The target is lipoprotein LipL21 from Leptospira.

Target sequence: MIKKVIVIALSAALLTYCGANTAQKDATSVGDGGWSFEGWGGPPEQRNDGKTPRDTNPKDYYYMKFASRASAKAVAKKSLAMMQSTCREASRLQGASDVVKKMVGETVESASGVSDGEATASVIVGTSAGIVKGVGVYECKATGPGSDPNDVSKDNWEECQCVIYAKFPGGRDALVAKAQEIGK

Starting binder sequence: SDAEPFRSPAEIFRAYSRELERKFSPLYDELLGVDDEDDYDRQLEEIDRRLDRIIEEAEKRFERAIARRLRR

Folding the sequences together gives this model.
């Protein structure tokens, strides 16, 4: 029955993502009328944790959220470091798998003025390869059974929720413009 | 399948995305098998290098296929 609780907890965590931390109130006004860790544009502030860029243009970034599991071997050994590393990497692989269709595909398909053609497809494929290689992890939290977001001592890294990012300089508009370079 | 005609940018893009997803699945299985407490960081780095190779090979494959069609 533990598995049913895990699925419910993951869904609830995603639904309650808005505004849990204090910085959200200060950061939301510029972000086009809403706070979101998913899609183009990110939080106005980034954590200074040495893992993500601190002074970035938020419009350059695309964010996705994933619930993931640590490797079964890491869990069986009860190795905290392995559980954290494998769960984080599992999320990054899911992001790399999804970013092409979500970030690039949806942006290009929604744009006007993009020509149908194999030359356009070649540019998009080449652009996507660079984006996928640059996918990174913004933040992960333990979400395994018994985890408490207010008490790190209860973290259970058998499961995690991670926010991952991809970058394209100039953001959505620049990606669209690159797809619109017709006849080159 | 691996071979298909491309009629539009959307179709090429979906085929490219599906190819990456299909090729990434074995890496996810390897990740689940990571088991060496003294070497797991190196194992994860190797998975990352294979990810990069998959991306590069898929890019080249699709660009060559597109180039052949443009010549006709």
């Amino acid at each position: 029955m533990i598995k049913k609780v895990i699925v419910i907890a993951l869904s609830a965590a995603l639904l309650t993502y808005c505004g849990a931390n204090t910085a959200q109130k200060d950061a939301t006004s510029v972000g086009d009328g809403g706070w979101s860790f998913e899609g183009w544009g990110g939080p106005p502030e980034q954590r200074n944790d040495g893992k993500t860029p601190r002074d970035t243009n938020p419009k350059d970034y695309y964010y996705m959220k994933f619930a993931s599991r640590a490797s079964a071997k890491a869990v069986a050994k009860k190795s905290l470091a392995m559980m954290q590393s494998t769960c984080r990497e599992a999320s990054r692989l899911q992001g790399a798998s999804d970013v092409v269709k979500k970030m690039v595909g949806e942006t290009v398909e929604s744009a006007s003025g993009v020509s149908d053609g194999e030359a356009t497809a070649s540019v998009i494929v080449g652009t996507s390869a660079g984006i996928v290689k640059g996918v990174g992890v913004y933040e992960c939290k333990a979400t395994g059974p018994g985890s408490d977001p207010n008490d790190v001592s209860k973290d259970n890294w058998e499961e995690c929720q991670c926010v991952i990012y991809a970058k394209f300089p100039g953001g959505r508009d620049a990606l669209v413009a690159k797809a619109q370079e017709i006849g080159k | 399948s691996d071979a298909e005609p491309f009629r539009s940018p959307a179709e090429i893009f979906r085929a490219y995305s599906r190819e990456l997803e299909r090729k990434f699945s074995p890496l996810y299985d390897e990740l689940l098998g990571v088991d060496d407490e003294d070497d797991y960081d190196r194992q994860l780095e190797e998975i990352d290098r294979r990810l990069d190779r998959i991306i590069e090979e898929a890019e080249k494959r699709f660009e060559r296929a597109i180039a052949r069609r443009l010549r006709r």

All structures and binding effects described here are computed predictions, not laboratory measurements.

## Candidate 1

The binder changes are Ala10→His + Ile47→Trp. Ala10, on the binder's first helix, rests against target Glu109, while Ile47, on the second, grazes target Leu93. The pair is computed to be strongly unfavorable, so the starting design remains the current lead. No reliable bound arrangement emerges. Either larger ring might crowd the interface, but there are no contacts to confirm this.

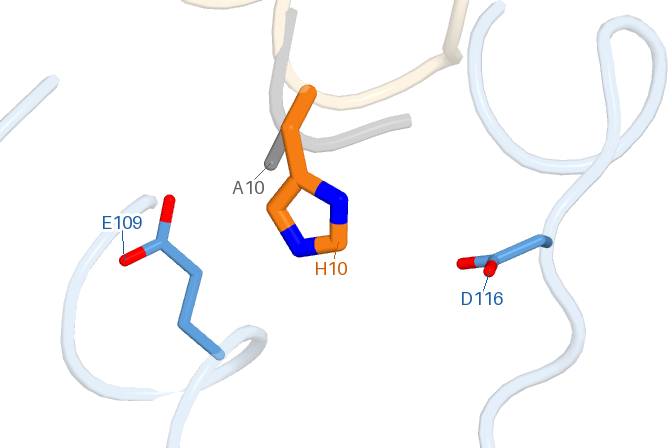
Ala10→His overlaid on the earlier pose, with the old side chain gray, the new one orange, and target Glu109 and Asp116 blue. Here and below, any dashes link polar atoms that lie close in one sampled model; the text goes by what most predictions agree on, which may be fewer bonds.

## Candidate 2

Phe24→Lys + Leu44→Asn alters both helices. Phe24 covers target Ala96, Ser97 and Val132, and Leu44 meets target Ser85 and Glu89. The result is computed to be highly unfavorable, and the binder cannot be placed with confidence. Polar groups probably make poor substitutes for these hydrophobic contacts, though either change could be responsible.

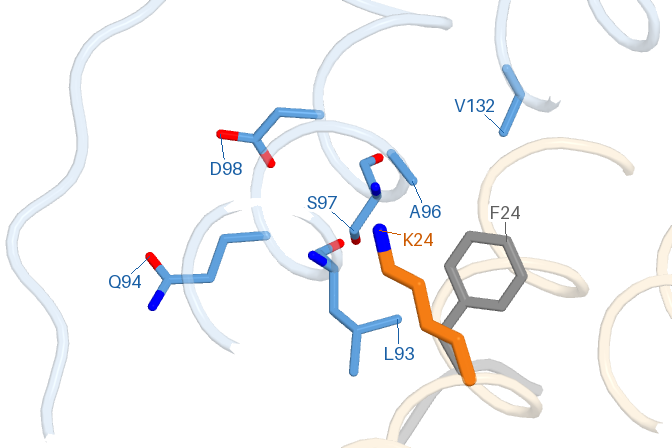
Phe24→Lys overlaid on the earlier pose, near target Ala96, Ser97 and Val132.

## Candidate 3

Glu21→Tyr + Glu59→Leu removes an acid from each helix. Glu21 forms a salt bridge with target Lys101 but also sits near the like-charged Asp98, while Glu59 lies against target Ala129. This is computed to be very unfavorable. With no dependable model of the complex, the cause remains open.

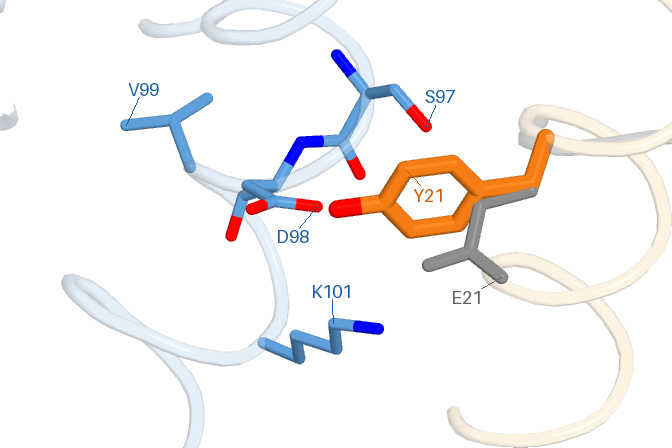
Glu21→Tyr overlaid on the earlier pose, beside target Asp98 and Lys101.

## Candidate 4

On the second helix, Tyr40→Ser + Leu51→Tyr replaces a ring lying across target Ala81, Met82 and Ser85 and a leucine touching target Leu93. Together they are computed to be strongly unfavorable, and the starting design stays. The binding geometry is unresolved. Serine may leave its patch uncovered, or tyrosine may be too bulky at position 51.

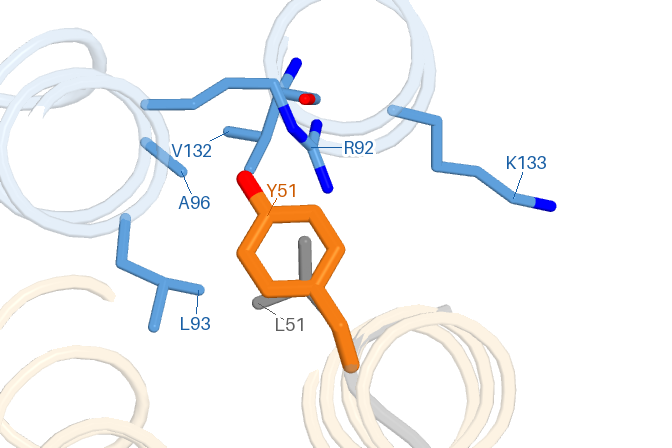
Leu51→Tyr overlaid on the earlier pose, near target Arg92, Leu93 and Val132.

## Candidate 5

This candidate carries Ser17→Ile + Tyr40→Phe + Glu63→Ile. Ser17, on the first helix, touches target Val100. On the second, Tyr40 covers target Ala81, Met82 and Ser85, and Glu63 skims target Ser122 and Gly126. The set is computed to be favorable and becomes the current lead.

Ile17 meets target Lys101, Phe40 keeps the tyrosine's partners, and Ile63 reaches target Ser128. The binder shifts, gaining a backbone hydrogen bond from Gly33 to target Lys73 while losing some packing at its own Pro9, Ile12 and Phe13. Added nonpolar surface plausibly helps, but no single change can be credited.

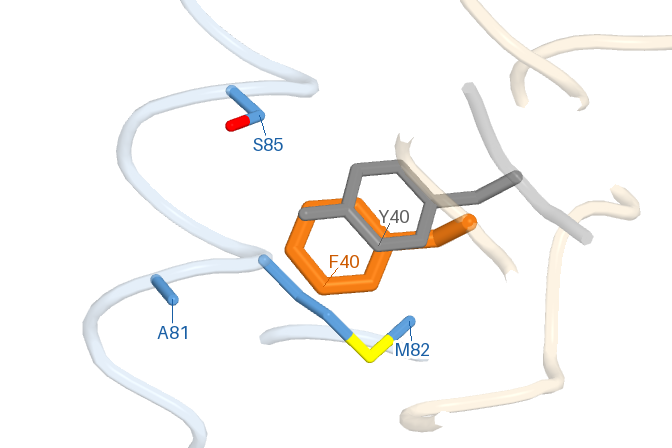
Tyr40→Phe beside target Ala81, Met82 and Ser85.

## Candidate 6

Next comes Leu20→Met + Phe40→Leu + Phe62→Ala. Leu20, on the first helix, brushes target Ser97. On the second, Phe40 covers target Ala81, Met82 and Ser85, and Phe62 meets target Ile124. The combination is computed to be unfavorable and is dropped.

In a shifted pose, Met20 reaches target Val132 and Ala62 touches target Val125, while Leu40 no longer reaches target Ala81. Removing both rings may cost more packing than methionine restores.

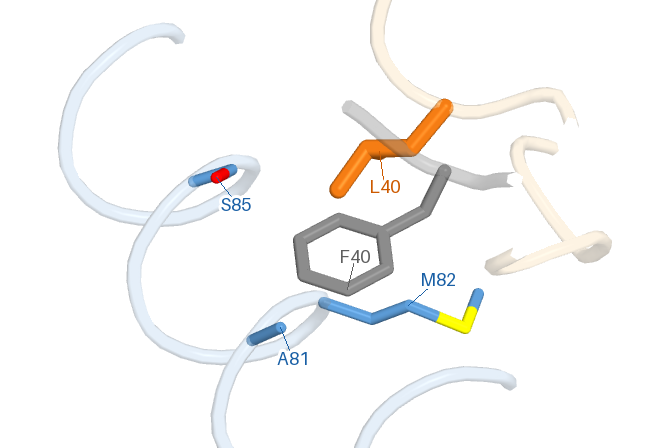
Phe40→Leu beside target Ala81, Met82 and Ser85.

## Candidate 7

Tyr16→Phe removes a hydroxyl from a first-helix residue that only grazes target Val100 and Ile131. This single change is computed to be favorable and joins the current lead.

Phe16 settles against target Val125, Ser128 and Ala129, and the binder moves so that Pro9 and Ile12 regain target Thr120 and Ala121, respectively. A hydroxyl is costly to bury without a hydrogen-bond partner, so its removal probably lets the ring sit on this largely nonpolar surface.

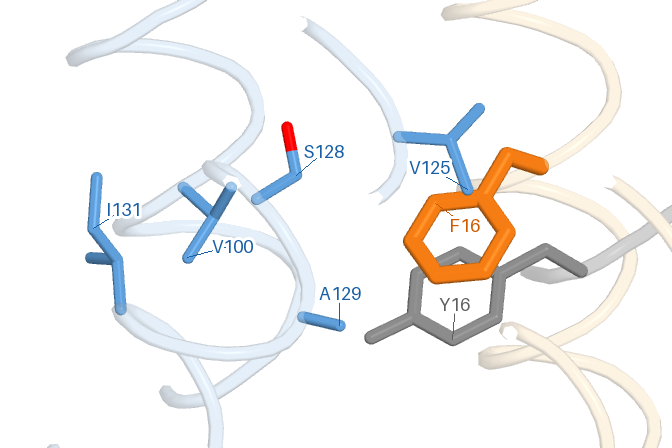
Tyr16→Phe among target Val100, Val125, Ser128, Ala129 and Ile131.

## Candidate 8

Glu21→Ala + Leu27→Met + Tyr28→Trp reworks the first helix. Glu21 pairs with target Lys101 near Asp98, Leu27 touches target Leu93, and Tyr28 lies on target Ala90 and Gln94. The trio is computed to be highly unfavorable.

Ala21 only brushes target Ser97, Met27 keeps target Leu93, and Trp28 adds that leucine to the tyrosine's partners. The pose shifts, and binder Pro9 and Ile12 lose contacts. The larger ring may displace the helix, although the lost salt bridge could also contribute.

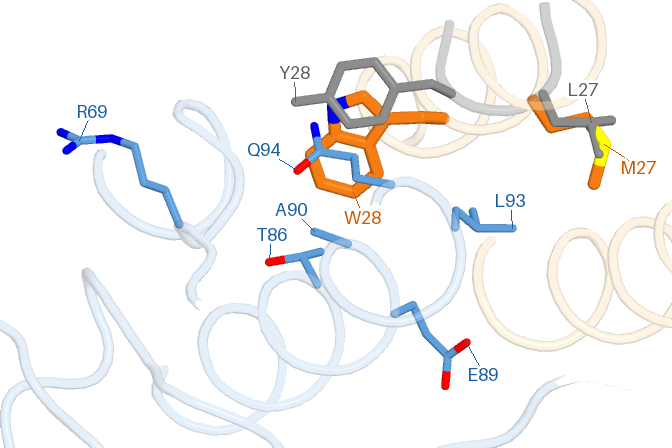
Tyr28→Trp + Leu27→Met near target Ala90, Leu93 and Gln94, with the old binder overlaid on the new pose.

## Candidate 9

In Leu32→Gly + Arg72→Gln, the leucine lies late in the first helix, lightly touching target residues Ala70 through Lys73, and the terminal arginine has no lasting contact. The effect is computed to be about neutral, so the current lead stands. Gly32 still skims target Ser71 and Lys73, and binder Asp35 gains a salt bridge to that lysine. Neither original side chain appears essential.

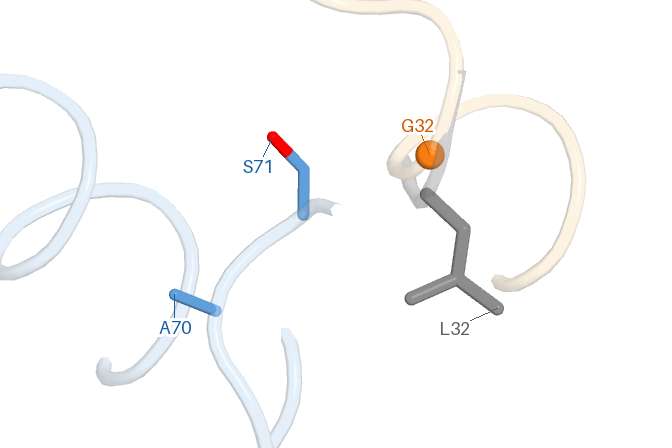
Leu32→Gly beside target Ala70 and Ser71.

## Candidate 10

Ser25→Gly + Ile55→Val involves a first-helix serine without a steady partner and a second-helix isoleucine against target Ala129, Val132 and Lys133. Computed to be essentially neutral, the pair is not kept. Gly25 stays out of contact and Val55 holds the same partners, suggesting that a smaller branched hydrophobe suffices.

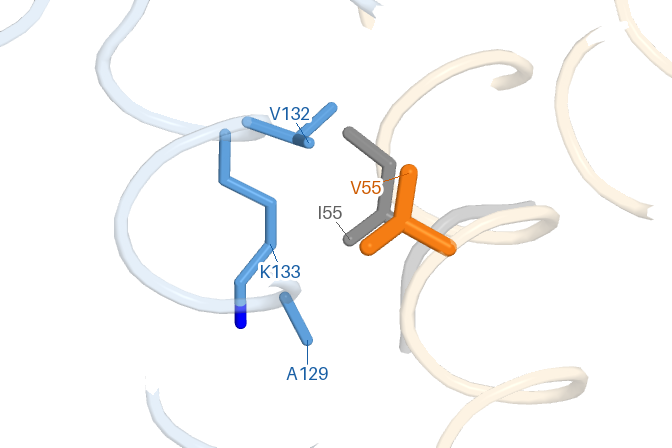
Ile55→Val beside target Ala129, Val132 and Lys133.

## Candidate 11

The changes are Arg14→Asn + Phe24→Trp + Asp48→Glu. On the first helix, Arg14 forms a salt bridge with target Glu109, and Phe24 touches target Ser97 and Val132. On the second, Asp48 pairs with target Arg92, close to Glu89. The outcome is computed to be unfavorable.

Trp24 spreads onto target Leu93 and Ala96, but both salt bridges vanish. Asn14 has no steady partner, and Glu48 presses against the like-charged target Glu89. These electrostatic costs may outweigh any benefit of the wider ring.

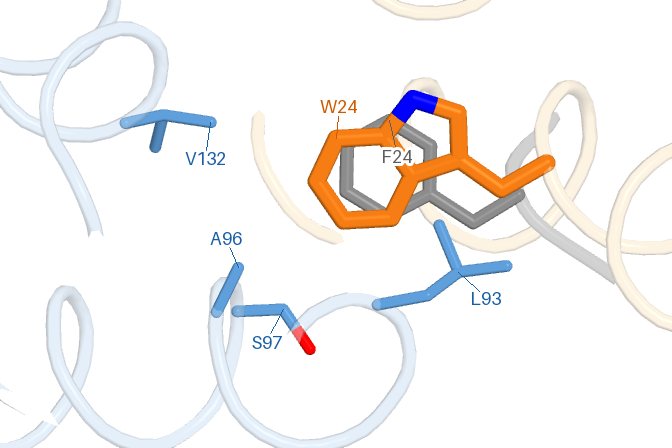
Phe24→Trp among target Leu93, Ala96, Ser97 and Val132.

## Candidate 12

Pro9→Ile + Ile66→Val acts at one end of the interface. Pro9, early in the first helix, touches target Asp116, Thr120 and Ala121, while Ile66, late in the second, meets target Glu118, Ala121 and Ser122. These changes are computed to be unfavorable.

Ile9 instead contacts target Val108, Thr120 and Ile124, and Val66 loses target Ser122. Proline's compact, rigid ring may fit this corner better, or valine may be too short.

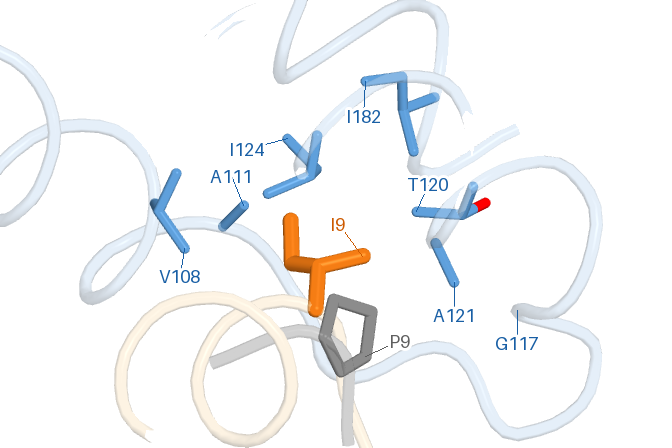
Pro9→Ile near target Val108, Thr120, Ala121 and Ile124.

## Candidate 13

Tyr28→Ser + Leu51→Met replaces the first-helix ring on target Ala90 and Gln94 and the second-helix leucine on target Leu93. The pair is computed to be favorable and is carried forward in the current lead.

Ser28 hydrogen-bonds to target Gln94, and Met51 retains target Leu93. Binder Phe13, Ile17 and Phe24 gain target Val108, Ser97 and Ala96, respectively, although binder Glu21 loses its salt bridge. A small polar residue may let the first helix seat better, but flexible methionine could share the credit.

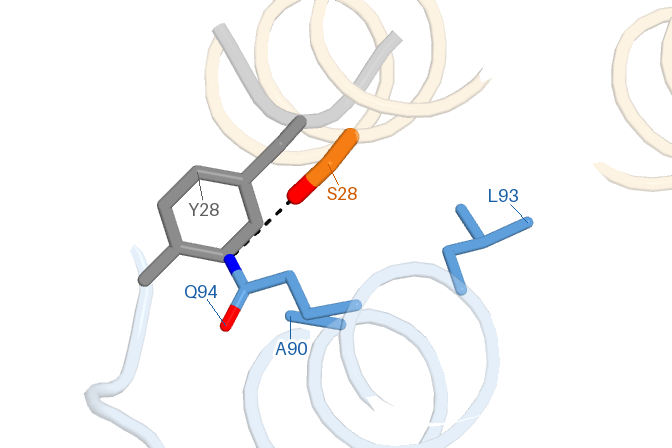
Tyr28→Ser beside target Ala90, Leu93 and Gln94.

## Candidate 14

With Ala10→Lys + Glu59→Gly, the first-helix alanine being replaced grazes target Val108 and Glu109, and the second-helix glutamate rests on target Gly126 and Ala129. This candidate is computed to be unfavorable.

Lys10 touches target Glu109 without forming a salt bridge, and Gly59 merely brushes target Val125. Glycine gives up packing and tends to weaken helices, which may explain the setback.

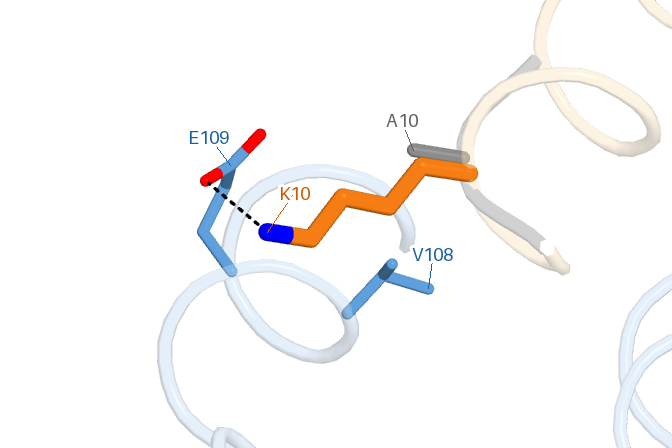
Ala10→Lys beside target Val108 and Glu109.

## Candidate 15

Phe6→Leu + Arg68→Asp alters the opening loop and the second helix, at positions with no steady target contact. The result is computed to be roughly neutral and is not adopted. Neither new residue engages the target, and a salt bridge gained between binder Arg69 and target Glu118 brings no evident net benefit.

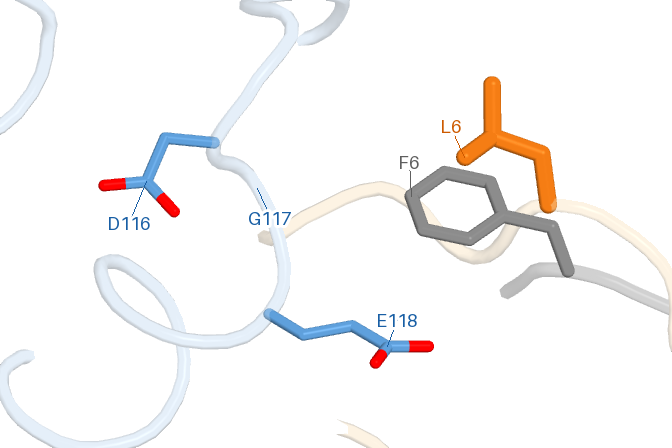
Phe6→Leu with target Asp116, Gly117 and Glu118.

## Candidate 16

Asp2→Ala + Ala67→Lys also changes an opening-loop residue and a second-helix residue that lack lasting partners. It is computed to be about neutral, leaving the current lead in place. Both replacements stay off the interface, which probably accounts for the tolerance.

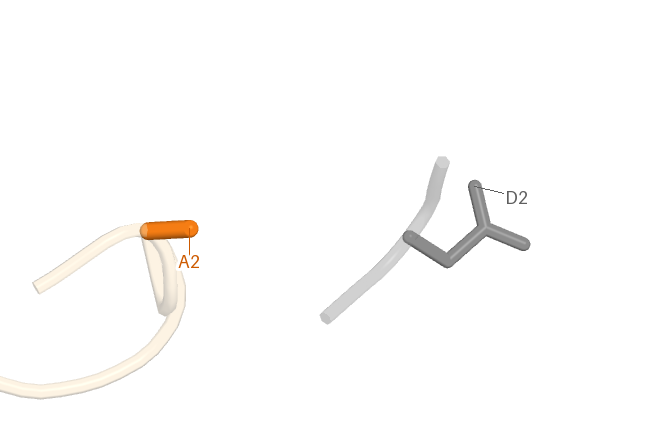
Asp2→Ala, with the old binder overlaid on the new pose and no target residue near enough to draw.

## Candidate 17

In Lys23→Glu + Asp52→Leu, the first-helix lysine has no stable target contact, and the second-helix aspartate just reaches target Lys133. The effect is computed to be unfavorable.

Leu52 lies against that target lysine, and Glu23 remains unengaged. Elsewhere, binder Phe24 trades target Ala96 and Val132 for Leu93, and binder Ser28 loses its hydrogen bond. Those losses may be the cost, even though binder Glu21 recovers its salt bridge.

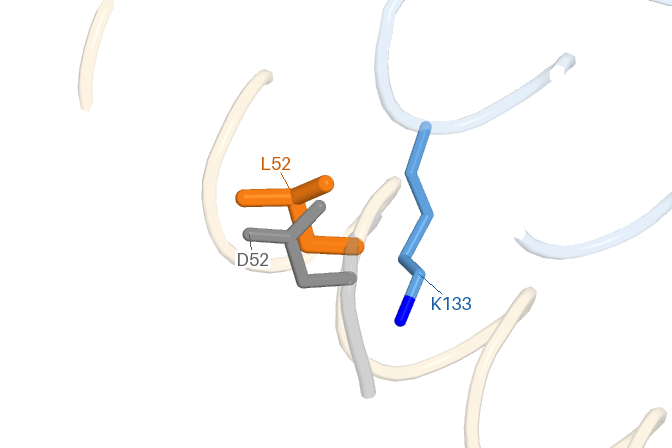
Asp52→Leu beside target Lys133.

## Candidate 18

Phe16→Met + Phe40→Trp exchanges a ring on each helix. Phe16 covers target Val125, Ser128 and Ala129, and Phe40 touches target Met82 and Ser85. The combination is computed to be strongly unfavorable.

Met16 keeps the same partners and Trp40 adds target Ala81, so the local contacts do not explain the decline. Binder Ile17, Phe24 and Leu31 lose target Ser97, Ala96 and Leu93, respectively, hinting at a poorer fit mid-interface.

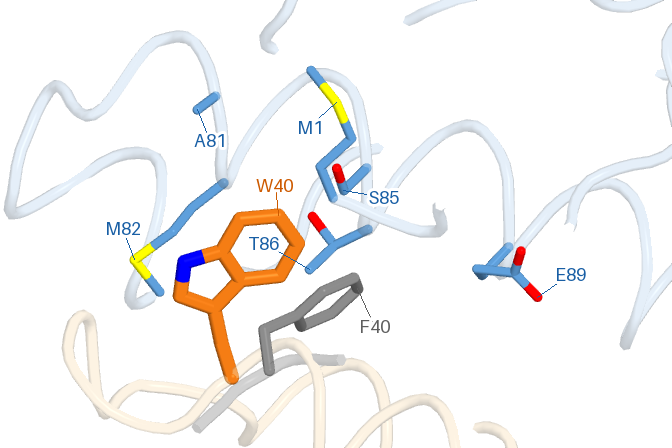
Phe40→Trp near target Ala81, Met82, Ser85 and Glu89.

## The resulting design

Candidate 13 is the overall best, and it is computed to be far more favorable than the start. It carries Tyr16→Phe + Ser17→Ile + Tyr28→Ser + Tyr40→Phe + Leu51→Met + Glu63→Ile.

Final binder sequence: SDAEPFRSPAEIFRAFIRELERKFSPLSDELLGVDDEDDFDRQLEEIDRRMDRIIEEAEKRFIRAIARRLRR

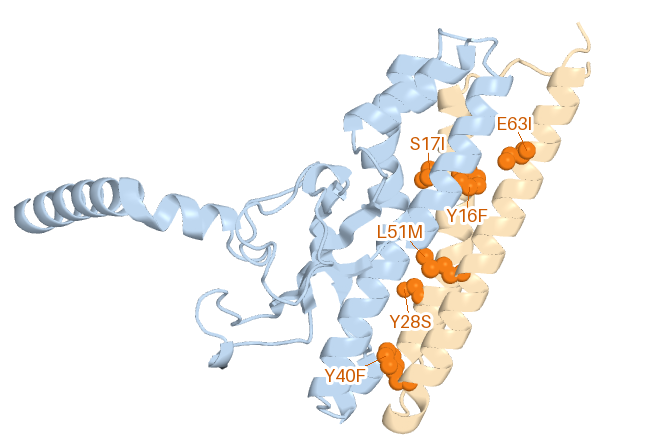
The final complex, with the target pale blue, the binder pale orange, and side chains that differ from the start as orange spheres.

## What LipL21 wants from a binder

The predictions favor two helices presenting a long, mostly hydrophobic face. The clearest preference is phenylalanine over tyrosine at binder position 16, against target Val125, Ser128 and Ala129, the only gain traced to a single change. Around it, binder Phe13, Ile17, Phe24 and Ile55 form a nonpolar core, with valine tolerated at 55. Binder Leu31 and Met51 cover target Leu93, while Pro9 and Ile66 hold one end near target Ala121 and Phe40 holds the other on target Met82.

The best design also places a small hydrogen-bonding residue at binder position 28, facing target Gln94. Binder Arg14, Asp48 and Glu56 form salt bridges with target Glu109, Arg92 and Lys133, respectively, whereas the bridge from binder Glu21 appears dispensable.

The warnings come from combined changes and are therefore tentative. The predictions disfavor designs with polar replacements at binder positions 24 and 44, reduced side chains at 40, 59, 62 or 66, or broken salt bridges at 14 and 48. Every candidate introducing tryptophan loses ground, even where the ring touches more of the target, so the predictions favor side chains sized to let both helices seat along their length.